Scientist: The target is a WXG100 family type VII secretion target from Brachybacterium, and the site is a helical surface mixing hydrophobic and charged residues. The binder is a nanobody, numbered sequentially.

Target: MAFKGMNPEEGREVAQGVTEAGSQILELIDGVTQLVNSVEWVGPDYDAYRDEWNSFLSGPVAELVNGLEAKGKELTQHAEEQDVTSNQG

Starting design: QVQLVESGGGLVQAGDSLTLSCAASGRTDSVNTMGWFRQHPGKEREFVASIRLTIPKTYYADSVKGRFTISRDDVKNMVYLQMNSLKPEDTAVYYCAASKLIVITSRADDYDYWGQGTQVTVSS

A model of the two together, with the target as the first chain:
């Protein structure tokens, strides 16, 4: 009766939690980006700030969110492997 | 670099449907958002629809909401624009665009890569 490996249902539940965290991060970032885009500020200093904001979005933010999605996918794949092994064994 | 190639444009009657396709190739791993813009004769490009590829979310211009649908096929590296209930005012050159930004954006300046465009003409 010793359990080995992963419980596939729990694995998929954790994967869903990881994806939800990414979605929540993006909702917050979307909101702040809207504020950055709507501020009444004209000139080269604002243009430079917007360029840096876009670099932040395409670099660190994208890395974090894509990383979370990758971790969720890995966990889903492990859960699928457990289902296949259990059904075949 | 990323190359985008649109297809599916043509001449249709008002009320008809049409599906545009955009094939992406090259270094597409840096692309996080894709979208469609259109350009009416003598006017600036205007936003039509966009889709974030990671944790998908879609956004539409008010003028097409409810009639147009943007979707993607990850396996084929394709993005589609299903256009239903077409009107003469939908006549334009339609452009596929791609962005490195992980957020939905309707700003043309936020898109890094552009296709050549495909003509859609809707007759009365």
């Amino acid at each position: 009766m010793a359990f080995k490996g992963m419980n596939p249902e729990e694995g998929r539940e954790v994967a869903q939690g990881v994806t939800e965290a990414g979605s929540q991060i993006l909702e917050l970032i979307d909101g702040v980006t809207q504020l950055v885009n709507s501020v009444e500020w004209v000139g080269p200093d604002y243009d430079a700030y917007r360029d840096e904001w876009n670099s932040f979005l395409s670099g660190p933010v994208a890395e974090l969110v894509n990383g979370l999605e990758a971790k969720g996918k890995e966990l889903t794949q492990h859960a699928e492997e457990q289902d296949v092994t259990s059904n075949q064994g | 670099q990323v190359q985008l190639v649109e297809s599916g444009g043509g001449l249709v009657q008002a009320g008809d449907s049409l599906t545009l396709s955009c094939a992406a190739s090259g270094r597409t791993d840096s692309v996080n958002t894709m979208g469609w813009f259109r350009q009416h004769p003598g006017k600036e490009r205007e936003f039509v629809a966009s889709i974030r590829l990671t944790i998908p979310k879609t956004y539409y211009a008010d003028s097409v909401k409810g009639r147009f649908t943007i979707s993607r096929d990850d396996v084929k590296n394709m993005v589609y624009l299903q256009m239903n209930s077409l009107k003469p005012e939908d006549t334009a050159v339609y452009y596929c665009a791609a962005s490195k930004l992980i957020v939905i954006t309707s700003r043309a300046d936020d898109y890094d890569y552009w296709g050549q465009g495909t003509q859609v003409t809707v007759s009365s």

Colleague: All structures and rankings here are computed, and none is confirmed by experiment. The binder's CDR2 and CDR3 loops cover target Leu26, Leu57, Val61 and Val65, with salt bridges around them.

Scientist: What does Ile102Tyr do in CDR3?

Colleague: It ranks worse. Binder Ile102 nestles against target Leu26, Val61, Ala62 and Val65, whereas the tyrosine variant cannot be placed reliably. Its ring may be too bulky for that patch.

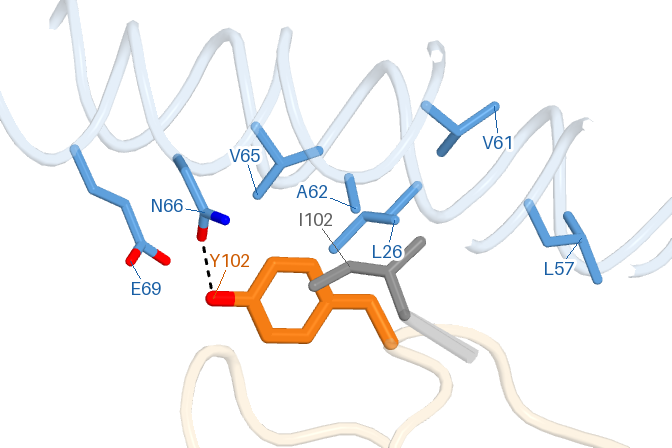
Ile102Tyr near target Leu26, Val61 and Val65, with the old side chain gray, the new one orange and target residues blue. Each close-up shows one of several predicted models, with close polar atoms joined by dashes; the text follows the consensus of the predictions, so the two can differ.

Scientist: And Thr54Val in CDR2?

Colleague: The ranking is essentially unchanged. Threonine touches target Val65, Asn66 and Glu69 and hydrogen-bonds to Asn66. Valine keeps only Glu69, and binder Ile55 loses target Val65. The contacts don't explain why this costs so little.

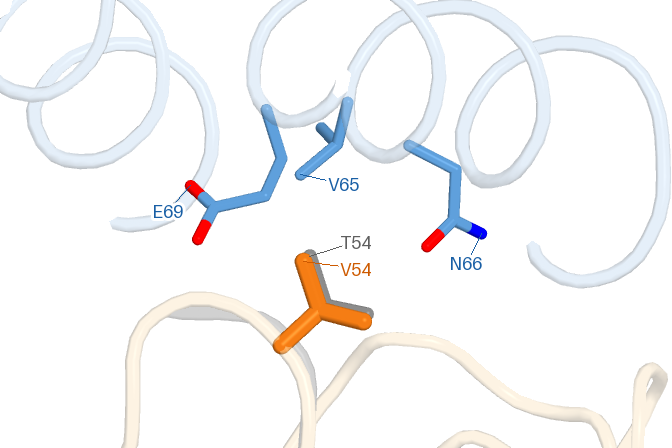
Thr54Val beside target Val65, Asn66 and Glu69.

Scientist: What about Ile102Leu with Asp110Arg, both in CDR3?

Colleague: A predicted loss, with an uncertain pose. Binder Asp110 forms a salt bridge with target Arg50 and a hydrogen bond with Asn54. Arginine reverses that charge while leucine reshapes a hydrophobic contact, so either could contribute.

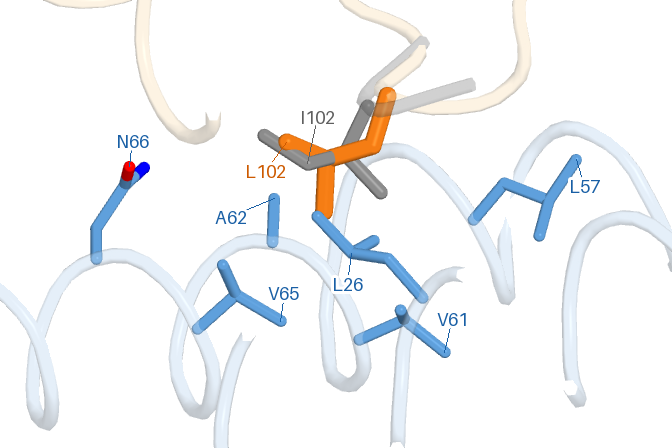
Ile102Leu, overlaid on the earlier design's pose, near target Leu26, Val61 and Val65.

Scientist: Suppose Ile102Leu comes with Arg52Ser in CDR2?

Colleague: That pair ranks worse too, and its placement is unresolved. Binder Arg52 lies against target Leu26 and pairs with Asp30, which short, neutral serine is unlikely to manage. The substitutions' effects can't be separated.

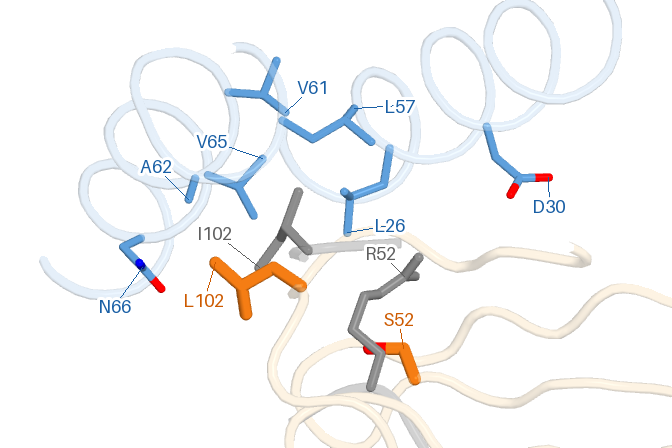
Ile102Leu and Arg52Ser near target Leu26, Asp30 and Val61.

Scientist: How does Asp110Tyr fare?

Colleague: It is far less likely to bind, by the model, which finds no dependable pose. Tyrosine lacks the charge to pair with target Arg50, a plausible cause.

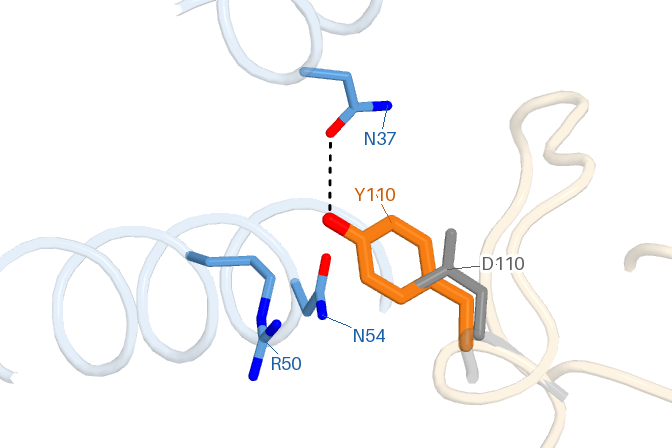
Asp110Tyr with target Asn37, Arg50 and Asn54.

Scientist: What happens with Ile55Trp in CDR2?

Colleague: It ranks about level, so the starting sequence remains the working design. Tryptophan keeps isoleucine's contacts with target Gly22, Ser23, Leu26 and Val65, adds Thr19 and Glu69, and hydrogen-bonds to Val65's backbone. Binder Arg107 gains contact with target Arg50, but binder Thr54 loses its hold on Asn66. These changes may cancel.

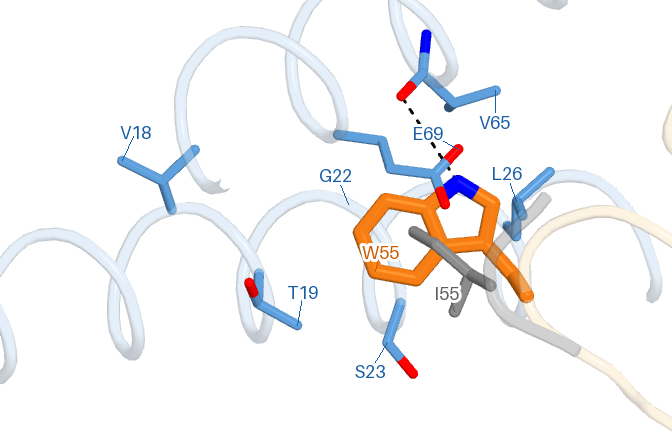
Ile55Trp among target Thr19, Gly22, Leu26, Val65 and Glu69.

Scientist: And Asp110Leu?

Colleague: A large predicted loss, without a trustworthy pose. Leucine is near aspartate in size but can form neither the salt bridge to target Arg50 nor the hydrogen bond to Asn54.

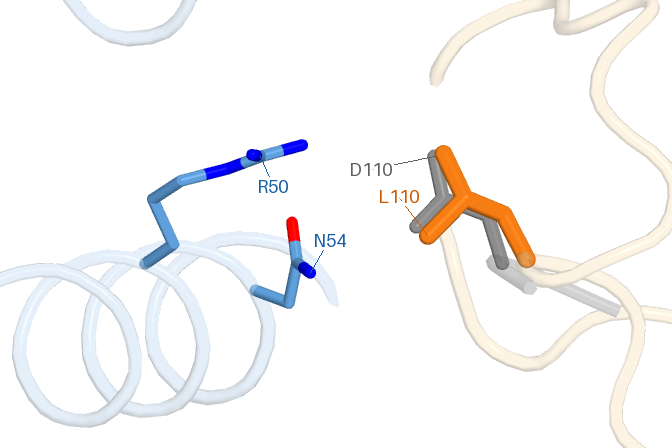
Asp110Leu beside target Arg50 and Asn54.

Scientist: What about Asp110Arg alone?

Colleague: It ranks far worse, and the binder's position is unclear. A positive charge probably repels target Arg50 where aspartate attracts it. Why the loss is smaller alongside Ile102Leu is unexplained.

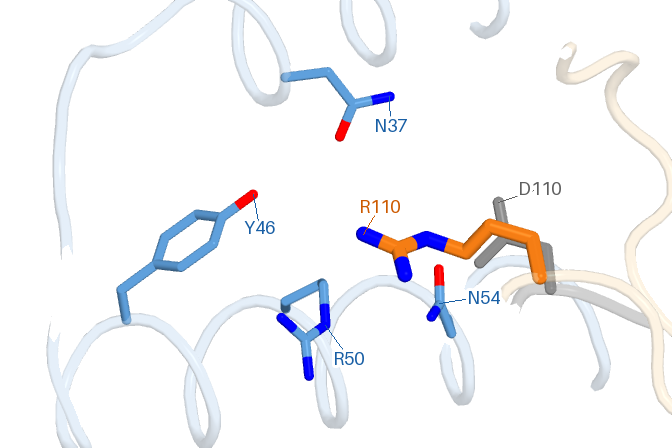
Asp110Arg near target Tyr46, Arg50 and Asn54.

Scientist: And Lys57Asn in CDR2 together with Asp110Ser?

Colleague: The model makes this variant less likely to bind and cannot settle its pose. Binder Lys57 pairs with target Glu27 and Asp30, so both loops give up salt-bridging charges, and neither substitution can be singled out.

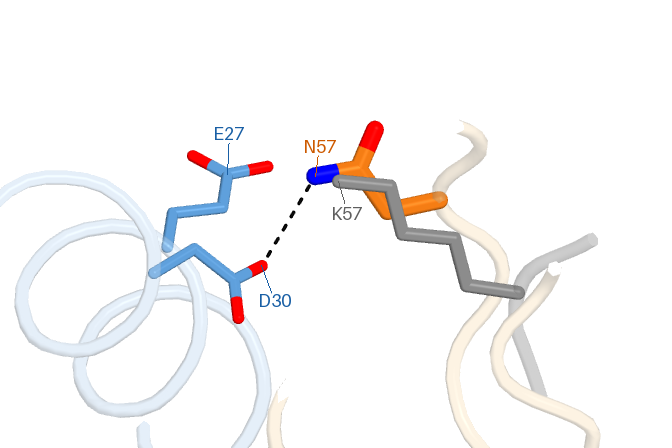
Lys57Asn beside target Glu27 and Asp30.

Scientist: What does Leu101Glu do in CDR3?

Colleague: It brings a large predicted loss. Leucine rests on target Asn54 and Leu57, while glutamate yields no convincing arrangement. Burying a charge against Leu57 is probably costly.

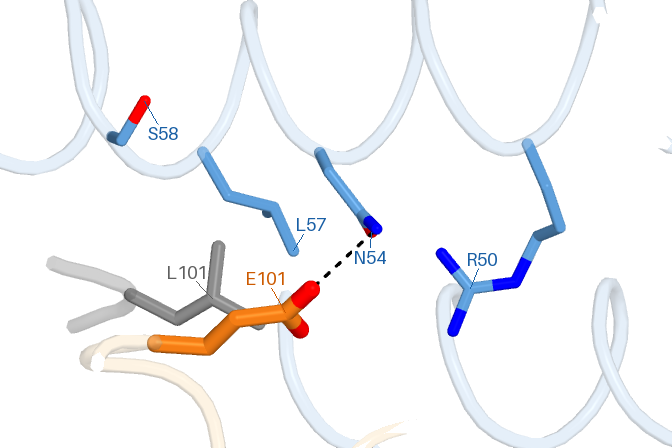
Leu101Glu near target Arg50, Asn54 and Leu57.

Scientist: And Ile104Asn, further along that loop?

Colleague: It ranks better and becomes the working design. Isoleucine only grazes target Asp30, and asparagine has no persistent target contact, so contacts don't explain the gain. A polar side chain may suit this spot better.

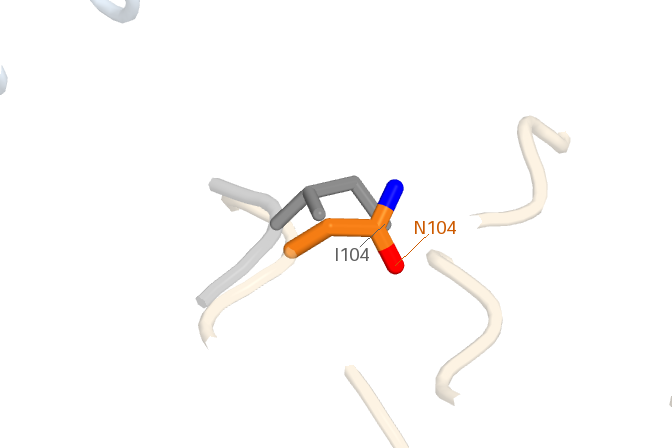
Ile104Asn, with no target residue close enough to draw.

Scientist: How does Thr54Val fare on this background?

Colleague: Again there is no real change, and threonine stays. Valine now keeps contact with target Val65, Asn66 and Glu69 but lacks the hydrogen bond, suggesting that bond contributes little.

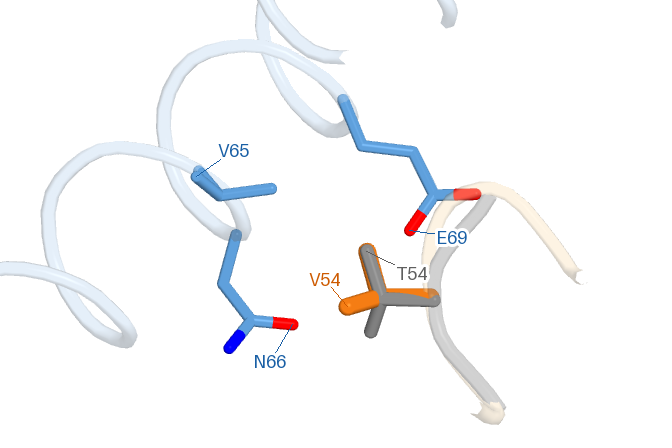
Thr54Val with target Val65, Asn66 and Glu69.

Scientist: What about Asp110Asn?

Colleague: That ranks worse. Asparagine has nearly the same shape, yet loses the salt bridge to target Arg50 and only brushes Asn54. With the other substitutions here, this points to the negative charge as what matters.

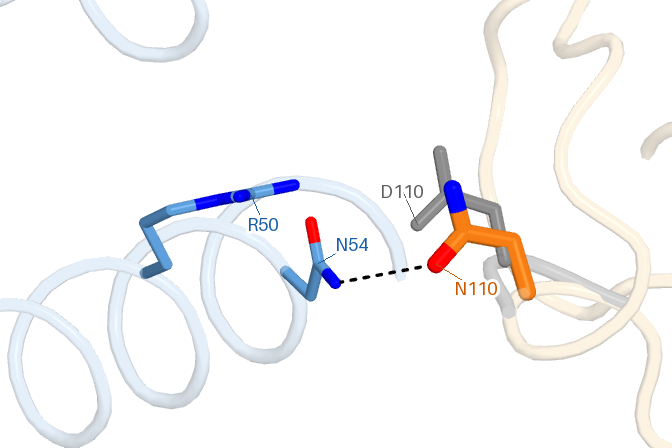
Asp110Asn beside target Arg50 and Asn54.

Scientist: And Ile55Leu?

Colleague: A predicted gain, carried into the working design. Leucine keeps target Gly22 and Leu26, trades Ser23 and Val65 for Thr19 and Glu69, and hydrogen-bonds to Glu69 through its own backbone. Its different branching may let CDR2 sit more favorably.

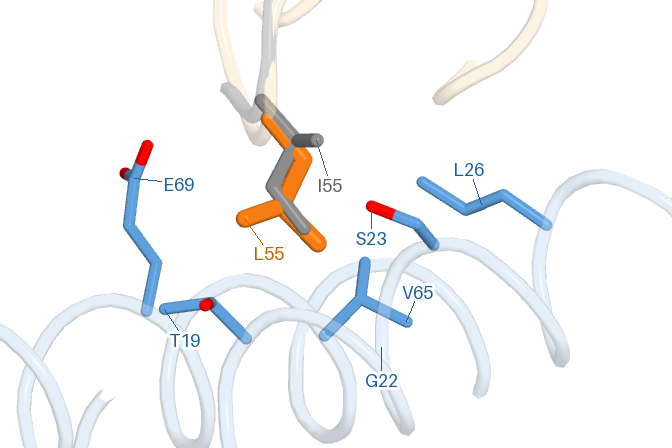
Ile55Leu among target Thr19, Gly22, Leu26 and Glu69.

Scientist: What comes of Val103Gly with Thr105Ile in CDR3?

Colleague: The variant is more likely to bind, by the model, and both join the working design. Valine's contact with target Leu57 goes, glycine only skims Asp30, and position 105 has no lasting target contact before or after. The backbone of binder Asn104 gains a hydrogen bond to target Asp30, while Asn32 in the binder's CDR1 loses one to Asn66. Glycine may let the loop adjust, but neither substitution is isolated.

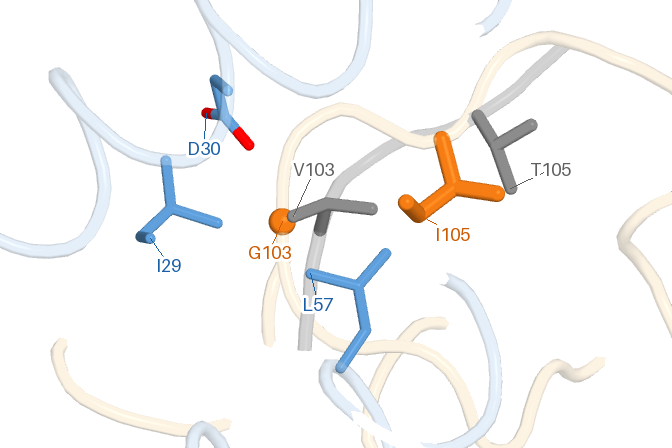
Val103Gly and Thr105Ile with target Ile29, Asp30 and Leu57.

Scientist: And Gly103Arg from there?

Colleague: It ranks far worse. Arginine pairs with target Asp30 and touches Thr33, binder Asn32 regains its hydrogen bond, and binder Leu55 and Ile102 reach target Val65. However, binder Asn104 loses its bond to target Asp30, Ile102 leaves Val61, and Arg107 leaves Asn37. The long side chain may displace CDR3, outweighing the new salt bridge.

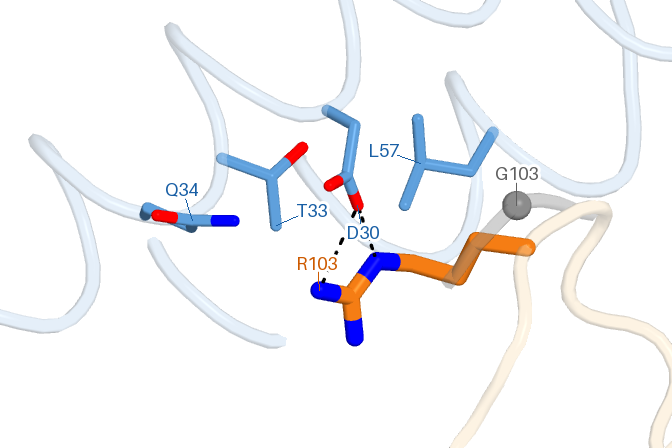
Gly103Arg near target Asp30, Thr33 and Leu57.

Scientist: Which design is best overall?

Colleague: The one carrying Ile55Leu, Val103Gly, Ile104Asn and Thr105Ile. It ranks far better than the start, and its interface is predicted with confidence.

Final design: QVQLVESGGGLVQAGDSLTLSCAASGRTDSVNTMGWFRQHPGKEREFVASIRLTLPKTYYADSVKGRFTISRDDVKNMVYLQMNSLKPEDTAVYYCAASKLIGNISRADDYDYWGQGTQVTVSS

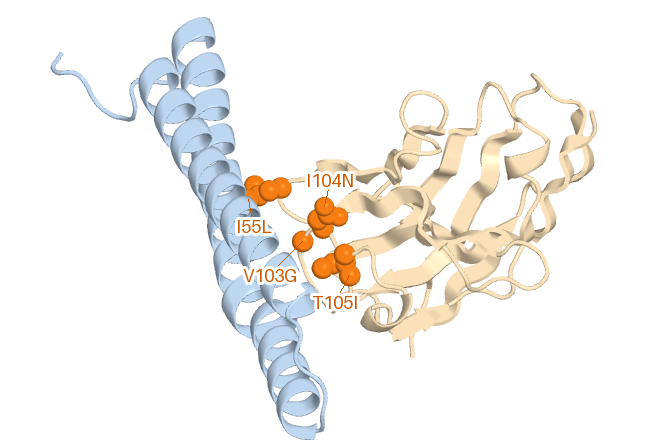
The final complex, target pale blue and binder pale orange, with side chains that differ from the start as orange spheres.

Scientist: So what does this target want from a binder?

Colleague: The predictions favor a hydrophobic center with matched charges around it. In CDR3, that means Leu101 against target Leu57, Ile102 against Leu26, Val61 and Ala62, and a negative Asp110 facing Arg50 and Asn54. They also favor polar Asn104 and, as a pair, Gly103 and Ile105, with the loop's backbone meeting target Asp30.

In CDR2, the favored design has Leu55 against target Thr19, Gly22 and Glu69, Arg52 on Leu26, and Lys57 paired with Glu27, while position 54 accepts threonine or valine.

The predictions argue against removing the binder's charge at 110, or placing glutamate at 101, tyrosine at 102 or arginine at 103. Extra contacts alone, as with tryptophan at 55, need not bring a predicted gain.